Biochemist: The target is ketohydroxyglutarate aldolase from Accumulibacter sp.

Its sequence is: MDEAQVQSVIVTIDDAHLADIQSVAHRLGAAGLQVSRVMSTIGIIAGRAPASSIAHLKAVRGVLEIEADREMHAFGGAE

The starting minibinder is: QNSVSLSFRTKREVIPRIRERLREAGERAGDPEGAERFIRVITRRFPRGLPLAIVDFIVSKVLENPERIAAIRRLFFPDQ

Computed backbone of the complex, before any changes:
Amino acid sequence: MDEAQVQSVIVTIDDAHLADIQSVAHRLGAAGLQVSRVMSTIGIIAGRAPASSIAHLKAVRGVLEIEADREMHAFGGAE
Amino acid sequence: QNSVSLSFRTKREVIPRIRERLREAGERAGDPEGAERFIRVITRRFPRGLPLAIVDFIVSKVLENPERIAAIRRLFFPDQ
């Protein structure tokens, strides 16, 4: 379902799944996250997802929190 | 980028992990004091949170080169 806005998001992985972060990243991808970067040593997955998918992504096993990174476009090259 | 300061919730989880990884890297390199100084410098420089670019820098450059923690600190954070 192609919703209106695609957001850059930061996904924080809980401690129990740090060793399994690649599996979490795979499940997030299957749930609609376009993974841009996996920082496995600190448990961060950065990516893009439709705003309508955020609730679904939060339900993925191993996800502690998802935060929108809303201003990345406005300051990507200009600032 | 400019808005990419981690949220307060993420800061509670990520910053302790960064500190732990820096301490582990210092021990592995035989320079635990260098690691502690790096932690103190980034805490002072970014008191309200680490921008994602700084997190990425720490992960990709500092943690991958633990023997150079003190040198990297002096080069990129010369306020010490």

All structures and binding outcomes here are computed predictions rather than measurements.

The first step is L6I, R9I and V14S. Binder Leu6 and Arg9 graze target Ile10 and Glu67 respectively, while Val14 rests against target Ile42 and Ile44. Do these mutations make the binder stickier?

Structural biologist: No, it is predicted to be far less sticky, with no reliable pose. Placing polar serine against two isoleucines is a plausible cause, though that mutation isn't isolated.

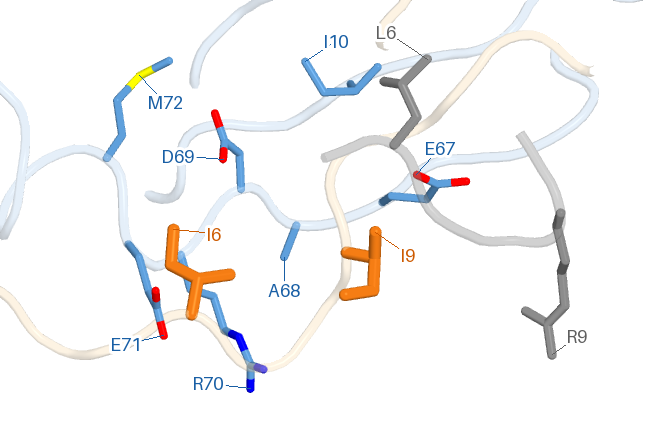
R9I and L6I on the earlier pose near target Ile10 and Glu67, with old side chains gray, new ones orange and target residues blue. Only one of the repeated predictions is pictured each time, with dashes for its possible hydrogen bonds; some don't hold up in repeat predictions, and the text doesn't count them.

Biochemist: Next come R17L, R21N and V59F. Binder Arg17 hydrogen-bonds to the target backbone at Ile13 and Ile42, pairs with Asp15, and touches Leu18 and Ile42. Binder Arg21 bonds to target Thr41's backbone, and Val59 contacts target Ile42. Is affinity gained or lost?

Structural biologist: Much predicted affinity is lost, and the placement becomes uncertain. Leucine cannot supply Arg17's polar interactions, which probably contributes.

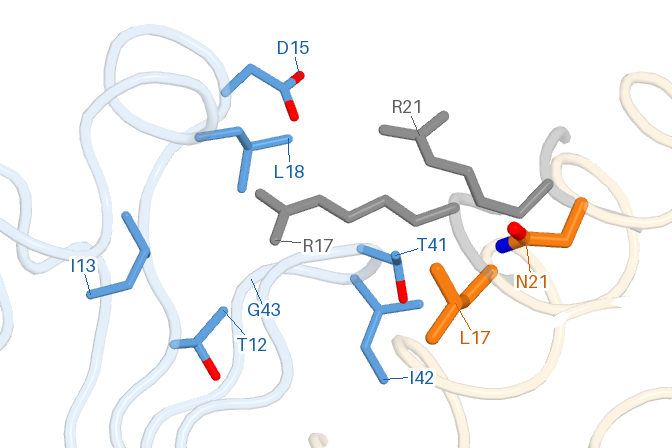
R17L and R21N on the earlier pose, near target Asp15, Thr41 and Ile42.

Biochemist: How does affinity change with L6I, E13G and I18L? Binder Leu6 brushes target Ile10, Glu13 lies against target Leu64, and Ile18 against target Ile42.

Structural biologist: Predicted affinity holds steady, so the starting design stays. Positions 6 and 13 lose their contacts, which seem dispensable, while Leu18 preserves the hydrophobic contact with target Ile42.

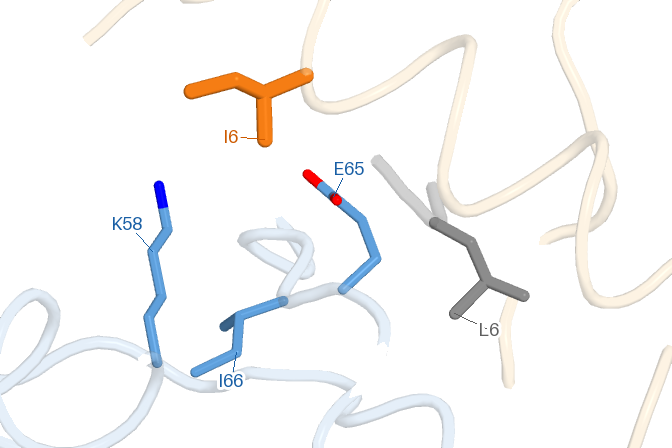
L6I near target Lys58, Glu65 and Ile66, with the old binder overlaid on the new pose.

Biochemist: Do Q1L, L6Y and D56Y make it stickier? Binder Gln1 has no stable contact, Leu6 skims target Ile10, and Asp56 touches target Met39 and forms a salt bridge with Arg37.

Structural biologist: No, it is modelled as about equally sticky, and nothing is kept. The pose shifts: Tyr56 leans on target Arg37, while Leu1 and Tyr6 graze target Ala74 and Met72. Binder Phe8 gains packing against target Ile10, perhaps offsetting the lost salt bridge and Thr10's lost hydrogen bond to target Glu67.

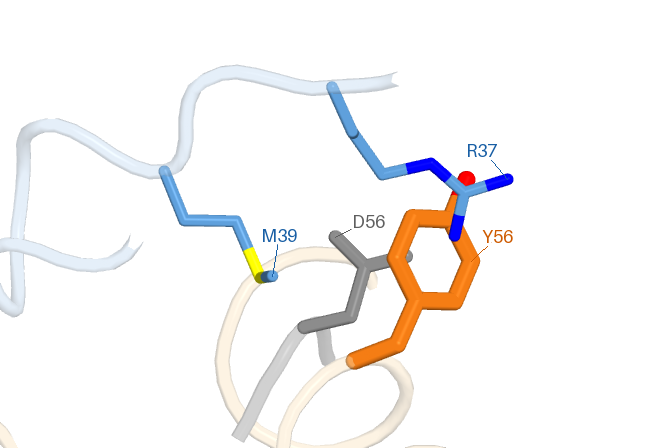
D56Y beside target Arg37 and Met39.

Biochemist: F8P, P16R and E33A change helical residues without steady target contacts. Does this variant gain or lose affinity?

Structural biologist: It gains predicted affinity and becomes the best design so far. Arg16 forms a salt bridge with target Asp15, already Arg17's partner, although Thr10 loses its bond to target Glu67. Pro8 and Ala33 make no lasting contact, so the added charge pair is the likeliest explanation, but the three come together.

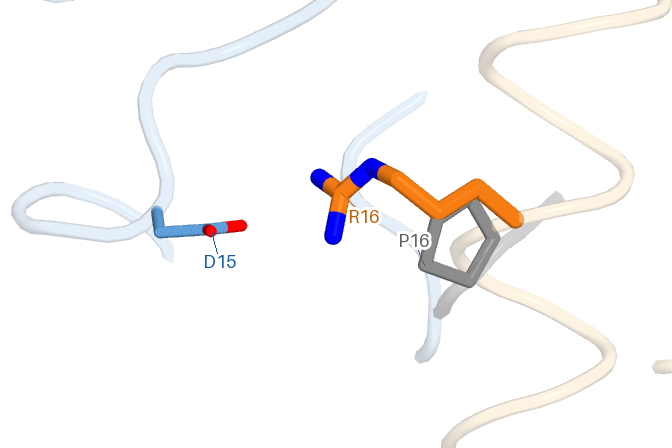
P16R beside target Asp15.

Biochemist: Building on that, what do S7N, V55I and D56I do? Binder Ser7 lightly touches target Glu67, Val55 grazes target Met39 and Ile42, and Asp56 still meets target Arg37 and Met39.

Structural biologist: Predicted affinity falls sharply, with no dependable pose. Tyrosine was tolerated at 56, so the lost charge alone seems insufficient; neighboring isoleucines may fit poorly.

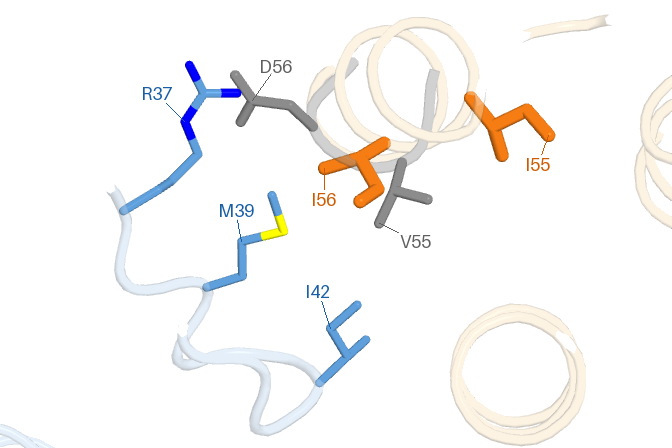
D56I and V55I on the earlier pose, near target Arg37, Met39 and Ile42.

Biochemist: R16W, R17V and D56G replace the binder's salt-bridge partners for target Asp15 and Arg37. Is it stickier?

Structural biologist: No, far less sticky by prediction, and it has no clear placement. Losing those charge pairs along with Arg17's hydrogen bonds probably removes too much anchoring.

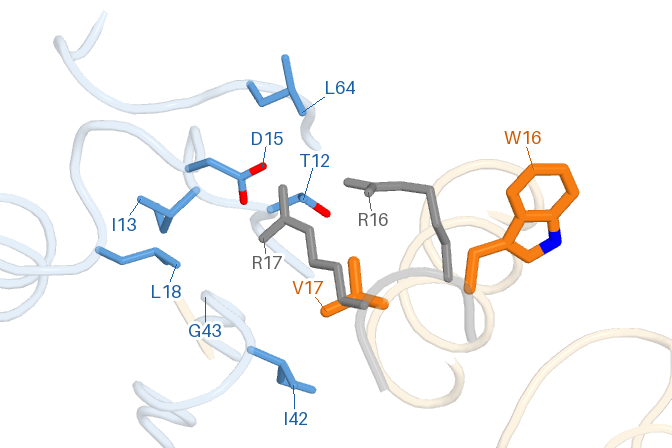
R17V and R16W on the earlier pose, near target Ile13, Asp15 and Ile42.

Biochemist: R17L and R21L replace both arginines that bond to the target backbone. Is that a gain or a loss?

Structural biologist: A large predicted loss, without a trustworthy pose. Leucine offers no side-chain hydrogen bonds, suggesting that hydrophobic contact alone is inadequate around target Thr41 and Ile42.

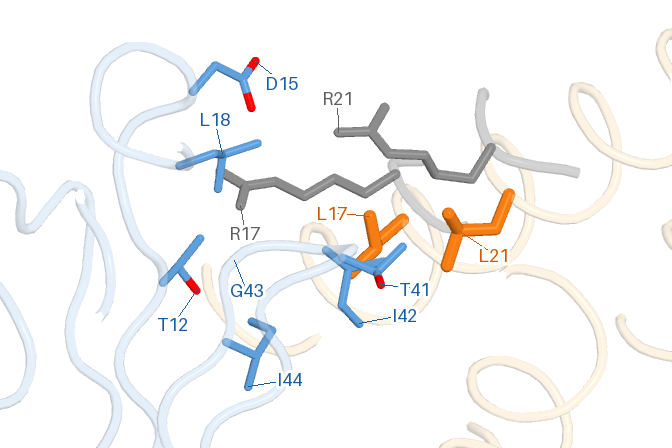
R17L and R21L on the earlier pose, near target Asp15, Thr41 and Ile42.

Biochemist: What happens with R21Q and I42L? Arg21 touches and bonds to target Thr41, while the binder's own Ile42 has no steady target contact.

Structural biologist: Predicted affinity falls, and the pose is uncertain. Glutamine may suit the Thr41 site poorly, or Leu42 may disturb the binder's second helix; the effects can't be separated.

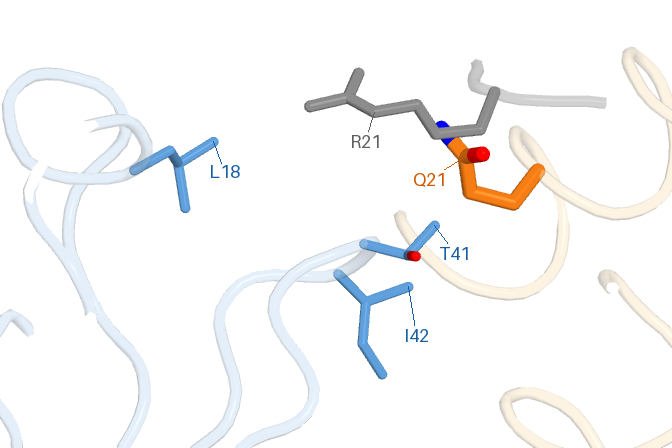
R21Q near target Leu18, Thr41 and Ile42.

Biochemist: Do E13I, R17Y and R21I make it stickier? Binder Glu13 now only brushes target Leu64, while the arginines hold the target backbone and Arg17 pairs with target Asp15.

Structural biologist: No, it is computed to be much less sticky, with no convincing pose. Tyrosine probably cannot reproduce arginine's charge and multiple hydrogen-bond donors.

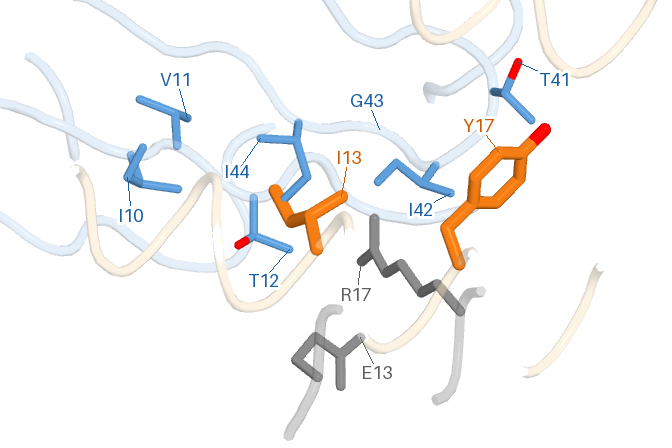
R17Y and E13I on the earlier pose, near target Thr12, Thr41 and Ile42.

Biochemist: E13D and R16H alter that light contact with target Leu64 and a salt bridge to target Asp15. Does the variant gain affinity?

Structural biologist: It loses a great deal in the prediction and cannot be placed reliably. Histidine is shorter than arginine and mostly neutral, so likely a poorer partner for Asp15, though binder Asp13 may also hurt.

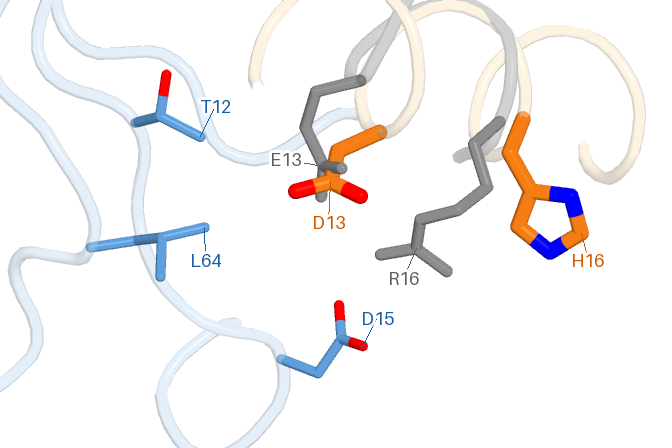
E13D and R16H near target Thr12, Asp15 and Leu64.

Biochemist: Describe the effect of L52F and D56A. In the binder's third helix, Leu52 sits against target Ile10 and Met39, and Asp56 against target Arg37 and Met39.

Structural biologist: Predicted affinity falls. In a shifted pose, Phe52 additionally reaches target Ile42 and Ile44, but Ala56 retains only target Met39, and Val59 leaves target Ile42. The extra aromatic packing apparently doesn't cover those losses.

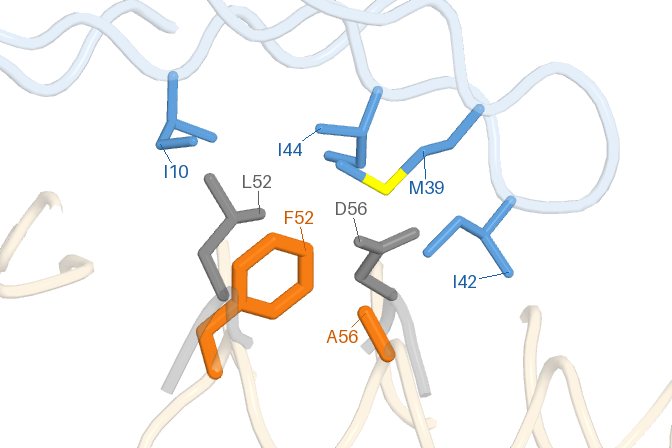
L52F and D56A near target Ile10, Met39, Ile42 and Ile44, with the old binder overlaid on the new pose.

Biochemist: Is the binder stickier with E13D and R16M, again at the positions facing target Leu64 and Asp15?

Structural biologist: No, it is expected to be far less sticky, and its pose is unresolved. Methionine cannot form the salt bridge, but E13D, shared with the histidine variant, is also suspect.

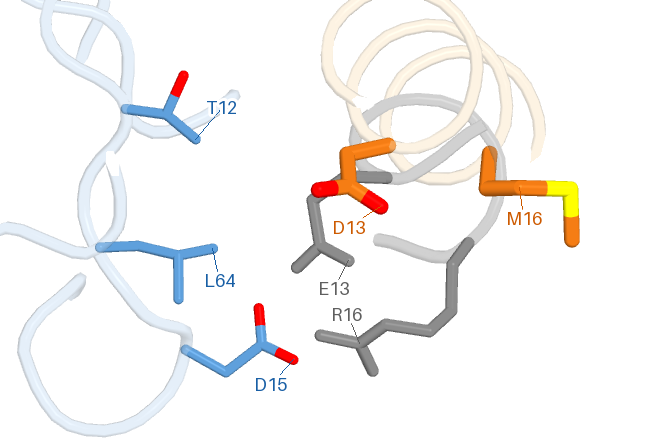
E13D and R16M near target Thr12, Asp15 and Leu64.

Biochemist: R16E and R21N replace arginines contacting target Asp15 and Thr41. Is affinity gained or lost?

Structural biologist: Predicted affinity is lost. Glu16 makes no stable contact, plausibly repelled by target Asp15, and Asn21 only grazes target Thr41, although Arg17 gains contact with target Leu18. This charge reversal costs less than either variant containing E13D, adding suspicion to that mutation.

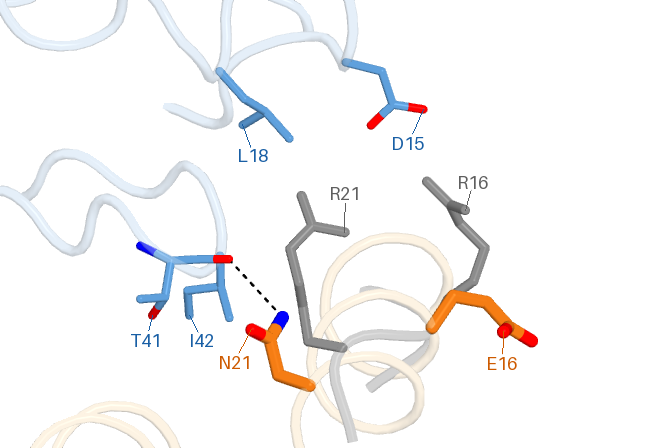
R21N and R16E near target Asp15, Leu18 and Thr41.

Biochemist: How about R17Y, L52W and V55A? Arg17 engages target Asp15 and the target backbone, Leu52 contacts target Ile10 and Met39, and Val55 skims target Met39 and Ile42.

Structural biologist: Predicted affinity drops steeply, leaving no credible pose. Losing Arg17 is again a likely cause, and bulky tryptophan may add crowding.

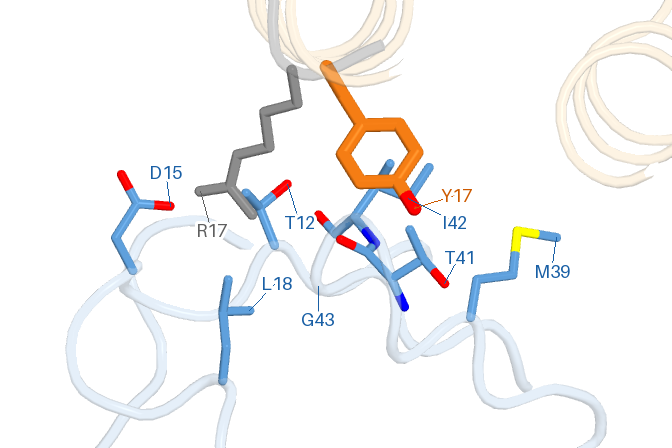
R17Y on the earlier pose, near target Asp15, Ile42 and Gly43.

Biochemist: V4K and P51S lie in binder loops. Val4 just brushes target Ser8, and Pro51 has no steady contact. Do they make it stickier?

Structural biologist: Yes, it is predicted to be far stickier, becoming the best design so far. Neither new residue holds the target, but the pose shifts. Leu52 gains target Ile42, Ala53 meets target Arg37, and Asp56 exchanges its salt bridge for a hydrogen bond to target Thr41's backbone, while Val59 leaves target Ile42. Removing proline might let the third helix settle differently, but the contacts don't reveal which mutation matters.

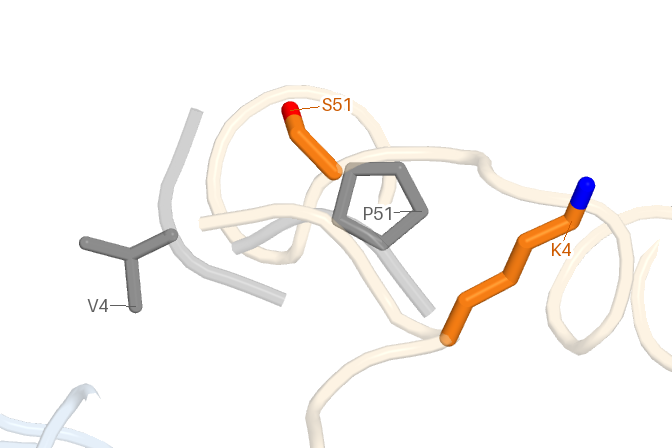
V4K and P51S, with the old binder overlaid on the new pose.

Biochemist: From that design, do P47L and F76H gain or lose affinity? Neither Pro47, in a loop, nor Phe76, in the fourth helix, steadily touches the target.

Structural biologist: They lose a lot of predicted affinity, though both positions remain off the interface. Arg17 loses a bond to target Gly43, and Thr10 and Leu52 lose packing against target Glu67 and Ile42. New contacts, including Lys4's salt bridge to target Asp69, don't appear to compensate. An indirect effect on the binder's shape is possible.

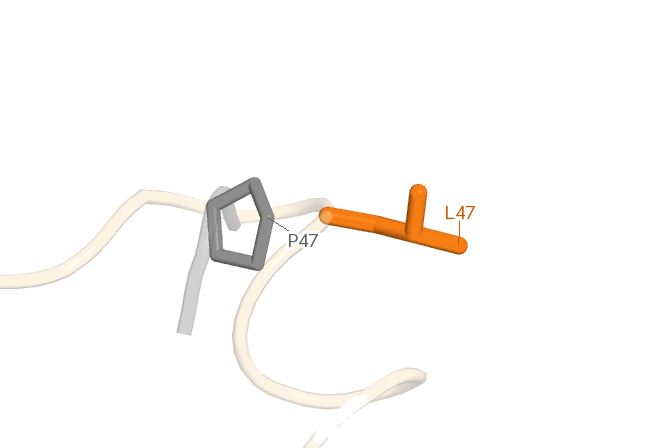
P47L, with the old binder overlaid on the new pose.

Biochemist: What change follows R21N and L63V? Binder Arg21 bonds to and rests against target Thr41, which binder Leu63 grazes.

Structural biologist: Predicted affinity holds steady, and neither is kept. Asn21 preserves the backbone hydrogen bond, while Val63 loses contact. Elsewhere, binder Ser7, Arg9 and Thr10 pick up target Glu65, Leu64 and Thr12 respectively, and Thr10 stops packing against target Glu67. In this pose, hydrogen bonding at 21 seems more important than charge.

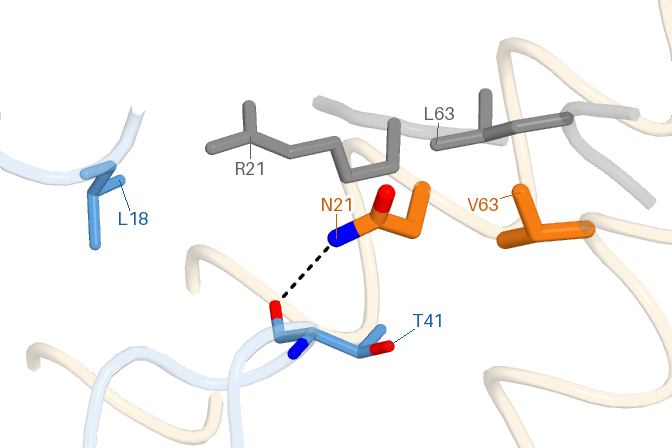
R21N and L63V near target Leu18 and Thr41.

Biochemist: Which design is best overall?

Structural biologist: The one carrying V4K, F8P, P16R, E33A and P51S, predicted to bind far better than the start, with a confidently modelled interface.

Its sequence is: QNSKSLSPRTKREVIRRIRERLREAGERAGDPAGAERFIRVITRRFPRGLSLAIVDFIVSKVLENPERIAAIRRLFFPDQ

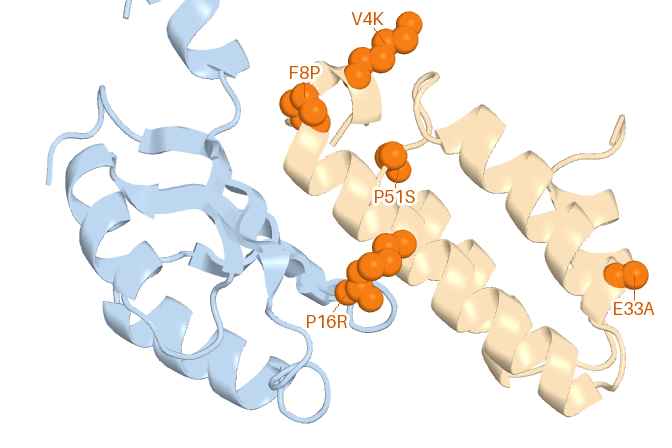
The final complex, with the target pale blue, the binder pale orange and side chains differing from the start as orange spheres.

Biochemist: What does this target want from a binder?

Structural biologist: The predictions favor arginine at binder position 17, pairing with target Asp15 and bonding to the target backbone at Ile13, Ile42 and Gly43. They also favor a second arginine at 16 for Asp15, and a hydrogen-bond donor at 21 for target Thr41: arginine or, in the final pose, asparagine. Binder Ser7, Arg9 and Thr10 add polar contacts with target Glu65 and Glu67.

On the third helix, hydrophobic Leu52 covers target Ile10, Met39 and Ile42, small Ala53 meets target Arg37, and polar Asp56 bonds to the target backbone at Thr41 and Ile42.

The predictions disfavor variants that replace Arg16 or Arg17, shorten Glu13 to aspartate, put serine at 14, or enlarge Leu52 to an aromatic residue, although each of these comes with other mutations. Binder positions away from the interface also deserve care, since changes there can move predicted affinity greatly in either direction.